Client: What is the target?

Consultant: It is a bacterial cold shock domain-containing protein, from a family known for binding single-stranded nucleic acids. The site is a sheet face with exposed aromatic side chains, bordered by charged loops.

Client: The target sequence is MSDRLNGIVKWFSNAKGYGFIQPDEGDDVFVHHADIEMDGYRTLTEGEAVTFELVDNGTKGPRAQAVRRA

My starting nanobody, numbered sequentially rather than by an antibody scheme, is QVQLVESGGGLVQAGGSLRLSCAASGRTSGIGFMGWFRQAPGKEREFVAAIEFGDGITYYADSVKGRFTISRDNAKNTVYLQMNSLKPEDTAVYYCAAFSPAEDSDSDDDFDLYWGQGTQVTVSS

Co-folded model of the target and the binder:
């Protein structure tokens, strides 16, 4: 079941466009700039509050989609 | 496919040191970062450290800053985690991870995150 979750950006590479989010509960989750929903340049800042949908990629591990600033 | 092999785990007394290694093999040319995660019994898997392959920028969890150092062999796709001043709360299975573009996609925004099988680190008091 895909619900929106809350989390804090643990780190994000502006140069590479990816990073990790620490959700309120659960494992840290990968985020790619392509999955960030915002106007302009898609980037995140360490410590920023976000909401997202958790997607199970099977053996590739979980990733965040539809990531928005909270 | 990228294959990751961790080594260097073991049993050590508090205050001691260990060095973990992770060697990447297979289709390694597109790796963007490699790093370490850990999972203690009954807890969530958490980020420990990562190093970007282009510019060498490193990231650390607050709980390990000043004690752990991630580094990379410049000529190889091997990363190391030097763990100093170890504490019992560092006891966990340590997993290596690598980010790489998805093998079956033509898009730059498609990707895979690969995981190793883990290596046990036990810190006794």
């Amino acid at each position: 079941m895909s619900d929106r979750l809350n989390g804090i950006v643990k780190w994000f590479s502006n140069a590479k466009g990816y990073g990790f989010i620490q959700p309120d509960e659960g494992d840290d989750v990968f985020v790619h700039h392509a999955d960030i929903e915002m106007d302009g340049y898609r980037t995140l800042t360490e410590g920023e509050a976000v909401t997202f949908e958790l997607v199970d990629n099977g053996t590739k591990g979980p990733r965040a989609q539809a990531v928005r600033r909270a | 496919q990228v294959q990751l092999v961790e080594s260097g785990g073991g049993l050590v007394q508090a205050g001691g040191s260990l060095r973990l290694s992770c060697a990447a093999s297979g289709r390694t040319s597109g790796i963007g970062f490699m790093g370490w995660f850990r999972q203690a019994p009954g807890k969530e898997r958490e980020f420990v450290a990562a190093i970007e392959f282009g510019d060498g920028i490193t990231y650390y969890a607050d709980s390990v800053k000043g004690r752990f150092t991630i580094s990379r062999d410049n000529a190889k796709n091997t990363v190391y985690l030097q763990m100093n001043s170890l504490k019992p709360e560092d006891t966990a299975v340590y997993y290596c991870a690598a980010f790489s573009p998805a093998e079956d996609s033509d898009s730059d925004d498609d990707f895979d995150l690969y995981w190793g099988q883990g290596t046990q680190v036990t810190v006794s008091s």

How do they meet?

Consultant: Each effect described here is judged from a predicted complex, so both structures and outcomes are computed, not measured. The three CDR loops and part of the framework cover the target's Trp11, Tyr18, Phe20 and Phe30. This nanobody is our first baseline, the best design so far against which a new one is compared.

Client: What does Phe111Leu/Leu113Asp do in CDR3?

Consultant: It is predicted to be damaging. Binder Phe111 lies against target Phe30, His32 and Arg63, and Leu113 against Phe20 and Phe30. The mutant has no reliable placement. Losing a ring and putting a charge beside aromatics could each contribute.

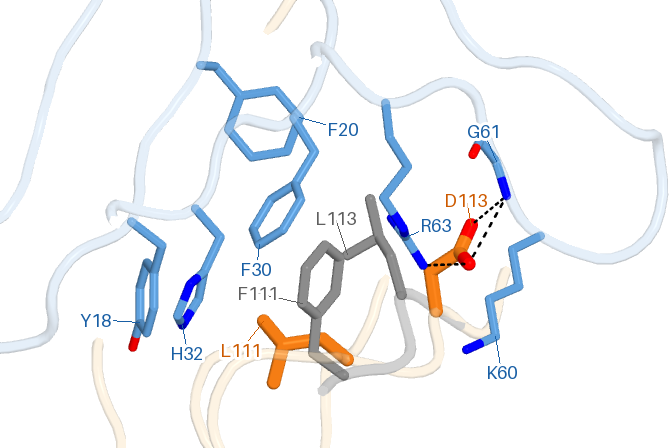
Phe111Leu/Leu113Asp near target Phe20, Phe30, His32 and Arg63, with old side chains gray, new ones orange and target residues blue. These views use one predicted model apiece and draw its polar contacts as dashes; the discussion ignores those that don't recur across predictions.

Client: And Phe33Tyr in CDR1?

Consultant: The modelled interaction gets weaker. Binder Phe33 nestles among target Trp11, Tyr18, Phe20 and Phe30, while the tyrosine version cannot be positioned with confidence. The added hydroxyl may lack room or a hydrogen-bond partner there.

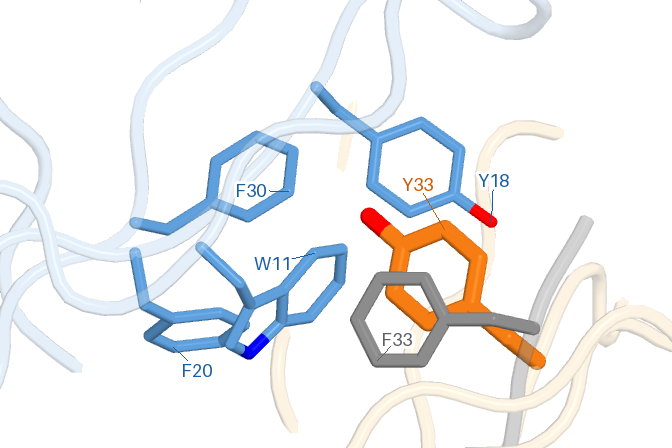
Phe33Tyr with target Trp11, Tyr18, Phe20 and Phe30.

Client: What about Asp108Glu?

Consultant: It is predicted to be tolerated, with little change. This CDR3 aspartate only grazes target His32, and the longer glutamate finds no lasting partner. The baseline stays.

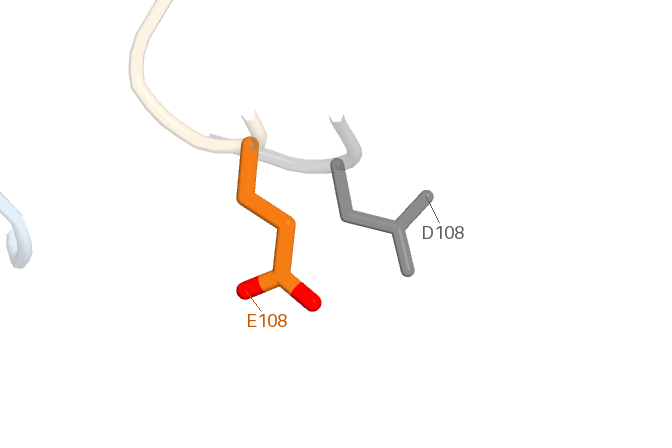
Asp108Glu, with no target residue near enough to draw.

Client: How does Ala50Phe/Asp112Trp fare?

Consultant: The pair is predicted to be damaging. In the baseline, CDR2's Ala50 touches target Trp11 and CDR3's Asp112 forms a salt bridge with target Lys60. Crowding or the lost charge could be responsible, but the mutant's arrangement is too uncertain to say.

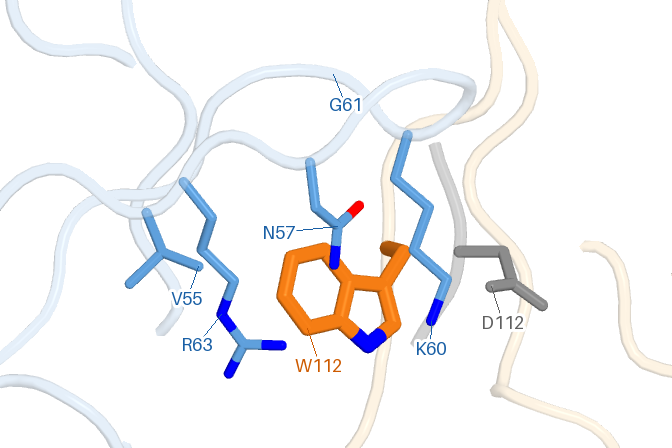
Asp112Trp near target Asn57, Lys60 and Arg63.

Client: What happens with Phe33Ser/Phe99Tyr?

Consultant: The modelled interaction weakens, and no dependable complex emerges. Serine removes the binder ring from the target's aromatic cluster. Tyrosine adds a hydroxyl to CDR3's Phe99, which rests on target Tyr18, Phe30 and His32. Their effects cannot be separated.

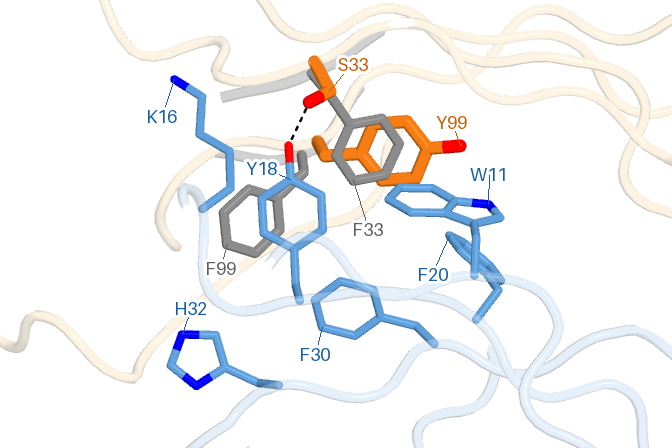
Phe33Ser/Phe99Tyr with target Trp11, Tyr18, Phe20, Phe30 and His32.

Client: And Phe33Tyr/Gly54Trp?

Consultant: This design is predicted to be damaging. Gly54 in CDR2 has no stable contact to lose, and the mutant's contacts are unresolved. Phe33Tyr is unfavorable alone, and the tryptophan does not rescue it.

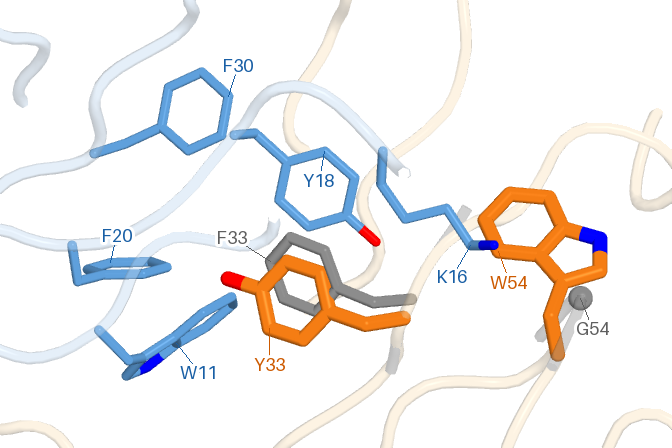
Phe33Tyr/Gly54Trp with target Trp11, Lys16, Tyr18, Phe20 and Phe30.

Client: What does Asp109Ile/Leu113Phe do in CDR3?

Consultant: The modelled interaction stays about the same. Where Asp109 only brushes target His32 and Ala34, isoleucine settles against Ala34, with a backbone hydrogen bond to Arg63. Binder Phe113 keeps target Phe20 but loses Phe30, and binder Asp112 no longer lies against Lys60. Gains and losses seem to cancel, and the baseline stands.

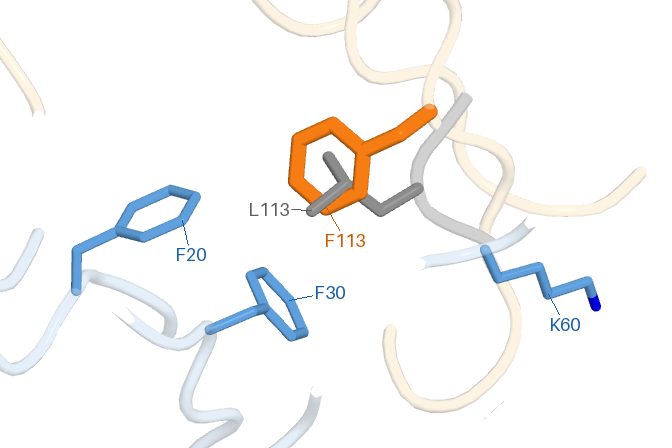
Leu113Phe with target Phe20, Phe30 and Lys60.

Client: How about Gly32Glu/Leu113Ile?

Consultant: Both together are predicted to be tolerated, without a clear gain. In CDR1, Glu32 hydrogen-bonds to target Tyr18, as the glycine backbone did. Ile113 keeps Phe30 but gives up Phe20, which binder Phe99 picks up, while binder Phe111 trades target Arg63 for Tyr18. Contacts mostly change hands, and neither mutation is kept.

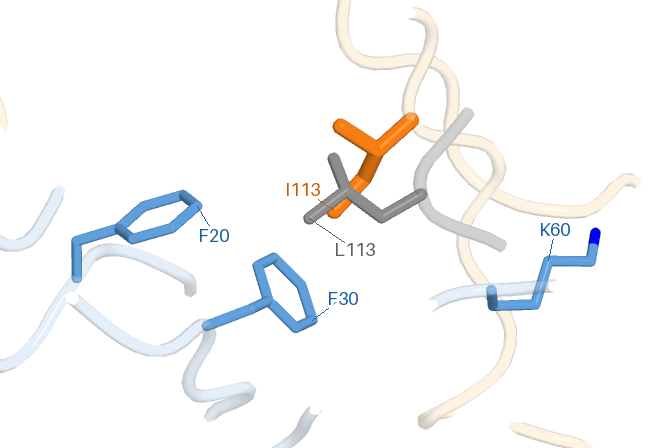
Leu113Ile with target Phe20, Phe30 and Lys60.

Client: And Glu52Asn/Leu113Phe?

Consultant: The modelled interaction gets weaker, with no trustworthy binding arrangement. Glu52 in CDR2 hydrogen-bonds to target Ser13, and the shorter asparagine might lose that bond without offering nonpolar contact instead. Leu113Phe was tolerated in another pairing, which casts suspicion on Asn52 without isolating it.

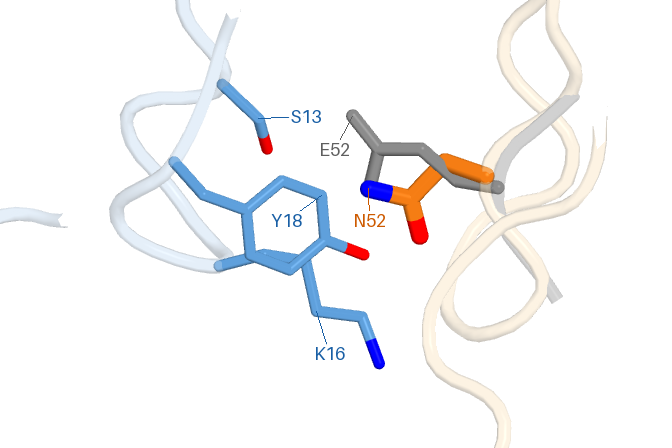
Glu52Asn, laid onto the baseline's pose, with target Ser13, Lys16 and Tyr18.

Client: What about Gly32Asp/Glu52Ile?

Consultant: It is predicted to be advantageous, and becomes the baseline. Binder Asp32 replaces a backbone hydrogen bond to target Tyr18 with contact against that residue and a salt bridge to Lys16. Ile52 trades the Ser13 bond for packing against Trp11, Lys16 and Tyr18, though binder Leu113 loses Phe30. An acid for the lysine's charge and a nonpolar group for the rings plausibly suit this corner, but the credit is shared.

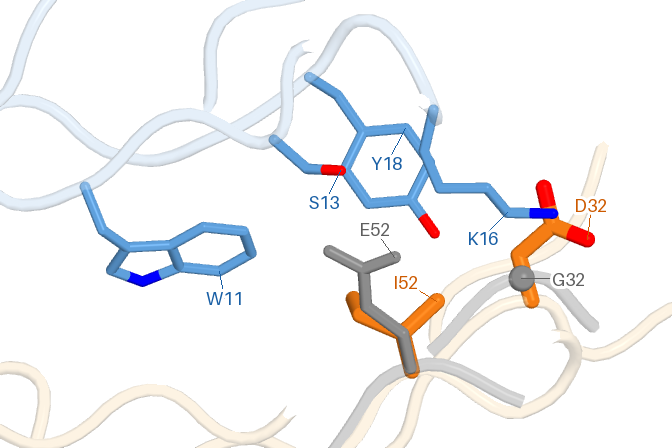
Gly32Asp/Glu52Ile with target Trp11, Ser13, Lys16 and Tyr18.

Client: What does Phe99Trp do?

Consultant: The modelled interaction gets stronger, so it is carried forward. Binder Phe99 touches target Tyr18 and Phe30, whereas tryptophan spans Phe20 and Phe30. Binder Phe33 also gains contact with Trp11 and Phe30, and framework Phe47 with target Asp28. The larger ring probably fills this flat face better and helps seat its neighbors.

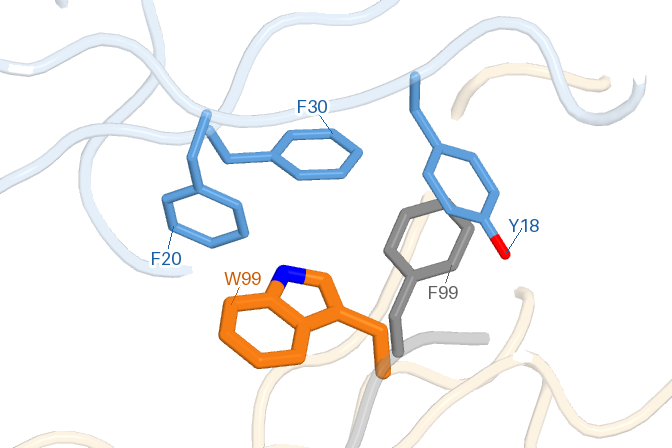
Phe99Trp with target Tyr18, Phe20 and Phe30.

Client: And Phe33Val/Trp99Tyr?

Consultant: That is predicted to be severely damaging, leaving no credible pose. Both binder side chains shrink: Phe33 covered the target's aromatic cluster, and Trp99 its Phe20 and Phe30. Too little surface may remain to cover those rings.

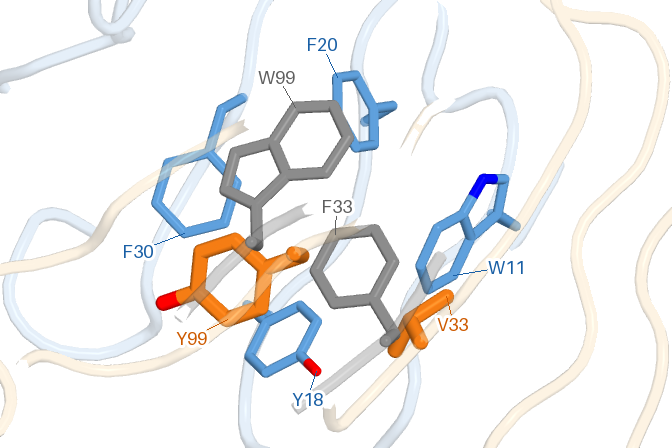
Phe33Val/Trp99Tyr with target Trp11, Tyr18, Phe20 and Phe30.

Client: How does Ala102Val/Leu113Thr do in CDR3?

Consultant: The pair is predicted to be advantageous and joins the baseline. Val102, like alanine, only skims target Lys60. Leu113 by now rests against that lysine, and threonine instead hydrogen-bonds to its backbone. Binder Asp110 also reaches Lys60, while Asp109 leaves target Ala34. The new bond is a plausible contributor, though neither mutation appears alone.

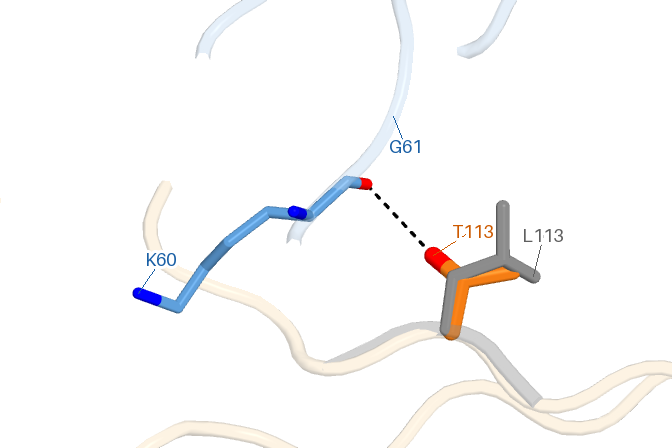
Leu113Thr with target Lys60 and Gly61.

Client: What about Glu103Asp?

Consultant: The modelled interaction gets weaker, so Glu103 stays. Neither acid at this CDR3 position keeps a contact with the target, and the contacts do not explain the result.

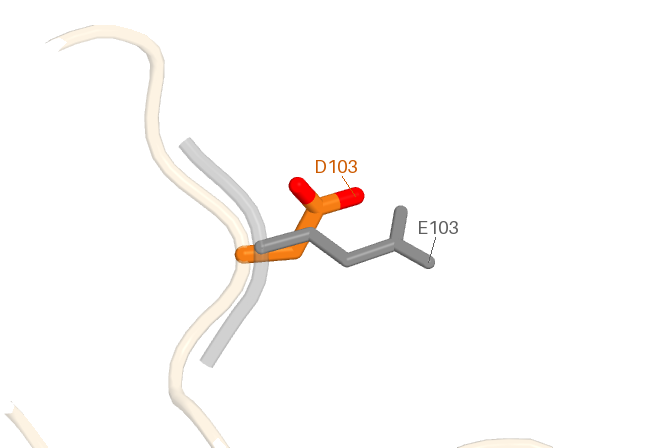
Glu103Asp, with no target residue within drawing range.

Client: And Pro101Leu/Thr113Gln?

Consultant: The modelled interaction strengthens, making this the baseline. CDR3 position 101 has no persistent target contact before or after. Threonine bonded to the backbone of target Lys60, while the longer Gln113 bonds to those of Lys60 and Pro62 and lies along Lys60 and Gly61. Binder Asp109 regains Ala34, although Phe33, Ala50 and Ile52 draw away from target Trp11. Glutamine's reach probably helps, but removing proline could also reshape the loop.

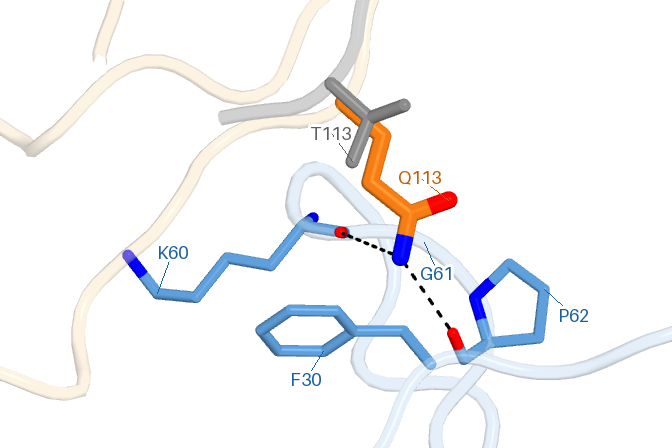
Thr113Gln with target Phe30, Lys60, Gly61 and Pro62.

Client: What happens with Phe33Lys/Gln113Leu?

Consultant: The modelled interaction gets much weaker, and the binder's placement becomes unreliable. Lysine brings a charge where Phe33 met target Tyr18, Phe20 and Phe30. Leucine's side chain cannot make glutamine's hydrogen bonds to Lys60 and Pro62. Both changes may matter.

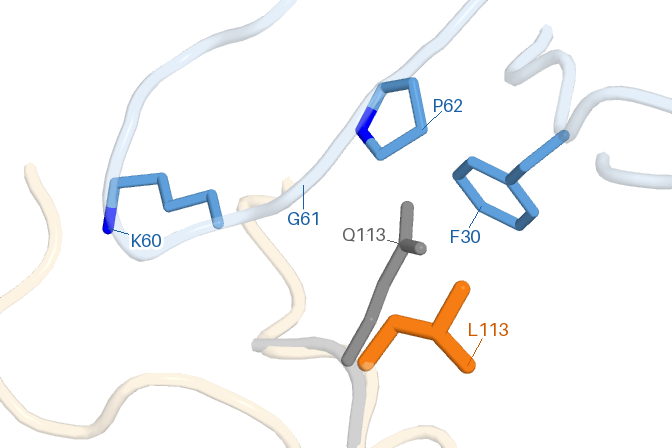
Gln113Leu, laid onto the baseline's pose, with target Phe30, Lys60, Gly61 and Pro62.

Client: How about Ala50Leu?

Consultant: It is predicted to be damaging. Leucine presses against target Trp11, which alanine now scarcely reaches, but binder Ile52 loses target Tyr18. Extra bulk here may displace a more useful contact.

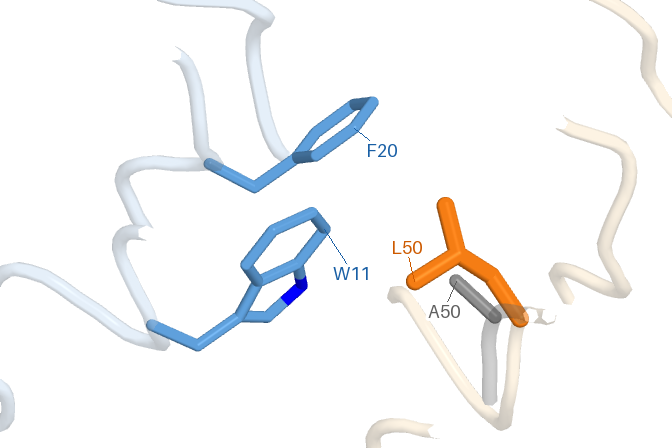
Ala50Leu with target Trp11 and Phe20.

Client: And Asp32Glu/Phe33His?

Consultant: The predicted damage is large, with no convincing complex. Binder Asp32 pairs with target Lys16 and hydrogen-bonds to Tyr18, and a longer acid could upset that geometry. Histidine puts a smaller, polar ring against Tyr18, Phe20 and Phe30. Glu32 was tolerated in an earlier setting, so histidine is the likelier cause, though unproven.

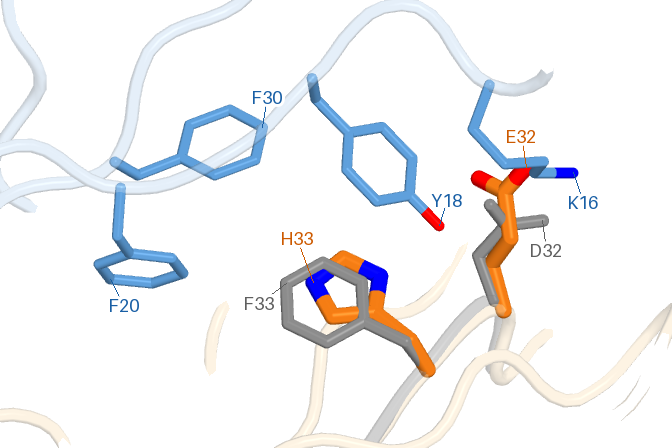
Asp32Glu/Phe33His, laid onto the baseline's pose, with target Lys16, Tyr18, Phe20 and Phe30.

Client: Which design is best overall?

Consultant: The one carrying Gly32Asp/Glu52Ile/Phe99Trp/Pro101Leu/Ala102Val/Leu113Gln. Its modelled interaction is far stronger than the starting one, and its interface is confidently predicted.

Its sequence is QVQLVESGGGLVQAGGSLRLSCAASGRTSGIDFMGWFRQAPGKEREFVAAIIFGDGITYYADSVKGRFTISRDNAKNTVYLQMNSLKPEDTAVYYCAAWSLVEDSDSDDDFDQYWGQGTQVTVSS

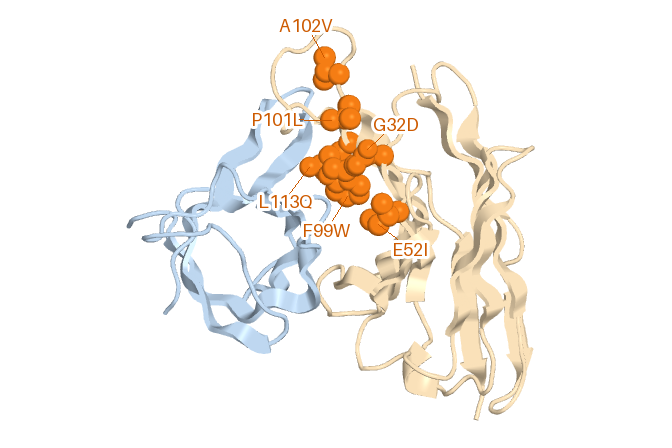
The final complex, with the target pale blue, the binder pale orange and side chains that differ from the start as orange spheres.

Client: So what does this target want from a binder?

Consultant: The predictions favor an aromatic center with matched polar edges. Binder Phe33, Trp99 and Phe111 cover target Tyr18, Phe20 and Phe30, supported by framework Phe37, while Phe47 and Tyr59 meet target Trp11. Every design replacing Phe33 fares worse, even with tyrosine alone, whereas position 99 benefits from tryptophan.

At one edge, they favor an acid at binder position 32 with nonpolar Ile52, beside target Lys16 and Tyr18. At the other, they favor a neutral hydrogen-bonding side chain at 113, with glutamine reaching the target's Lys60 to Pro62 backbone. These preferences come from paired mutations. The best model also has salt bridges from binder Arg45, Glu46 and Asp110 to target Asp27, Lys10 and Lys60, respectively.

The predictions argue against smaller or more polar side chains in the aromatic center, against bulk at binder position 50, and against shortening Glu103, even though it makes no steady contact with the target.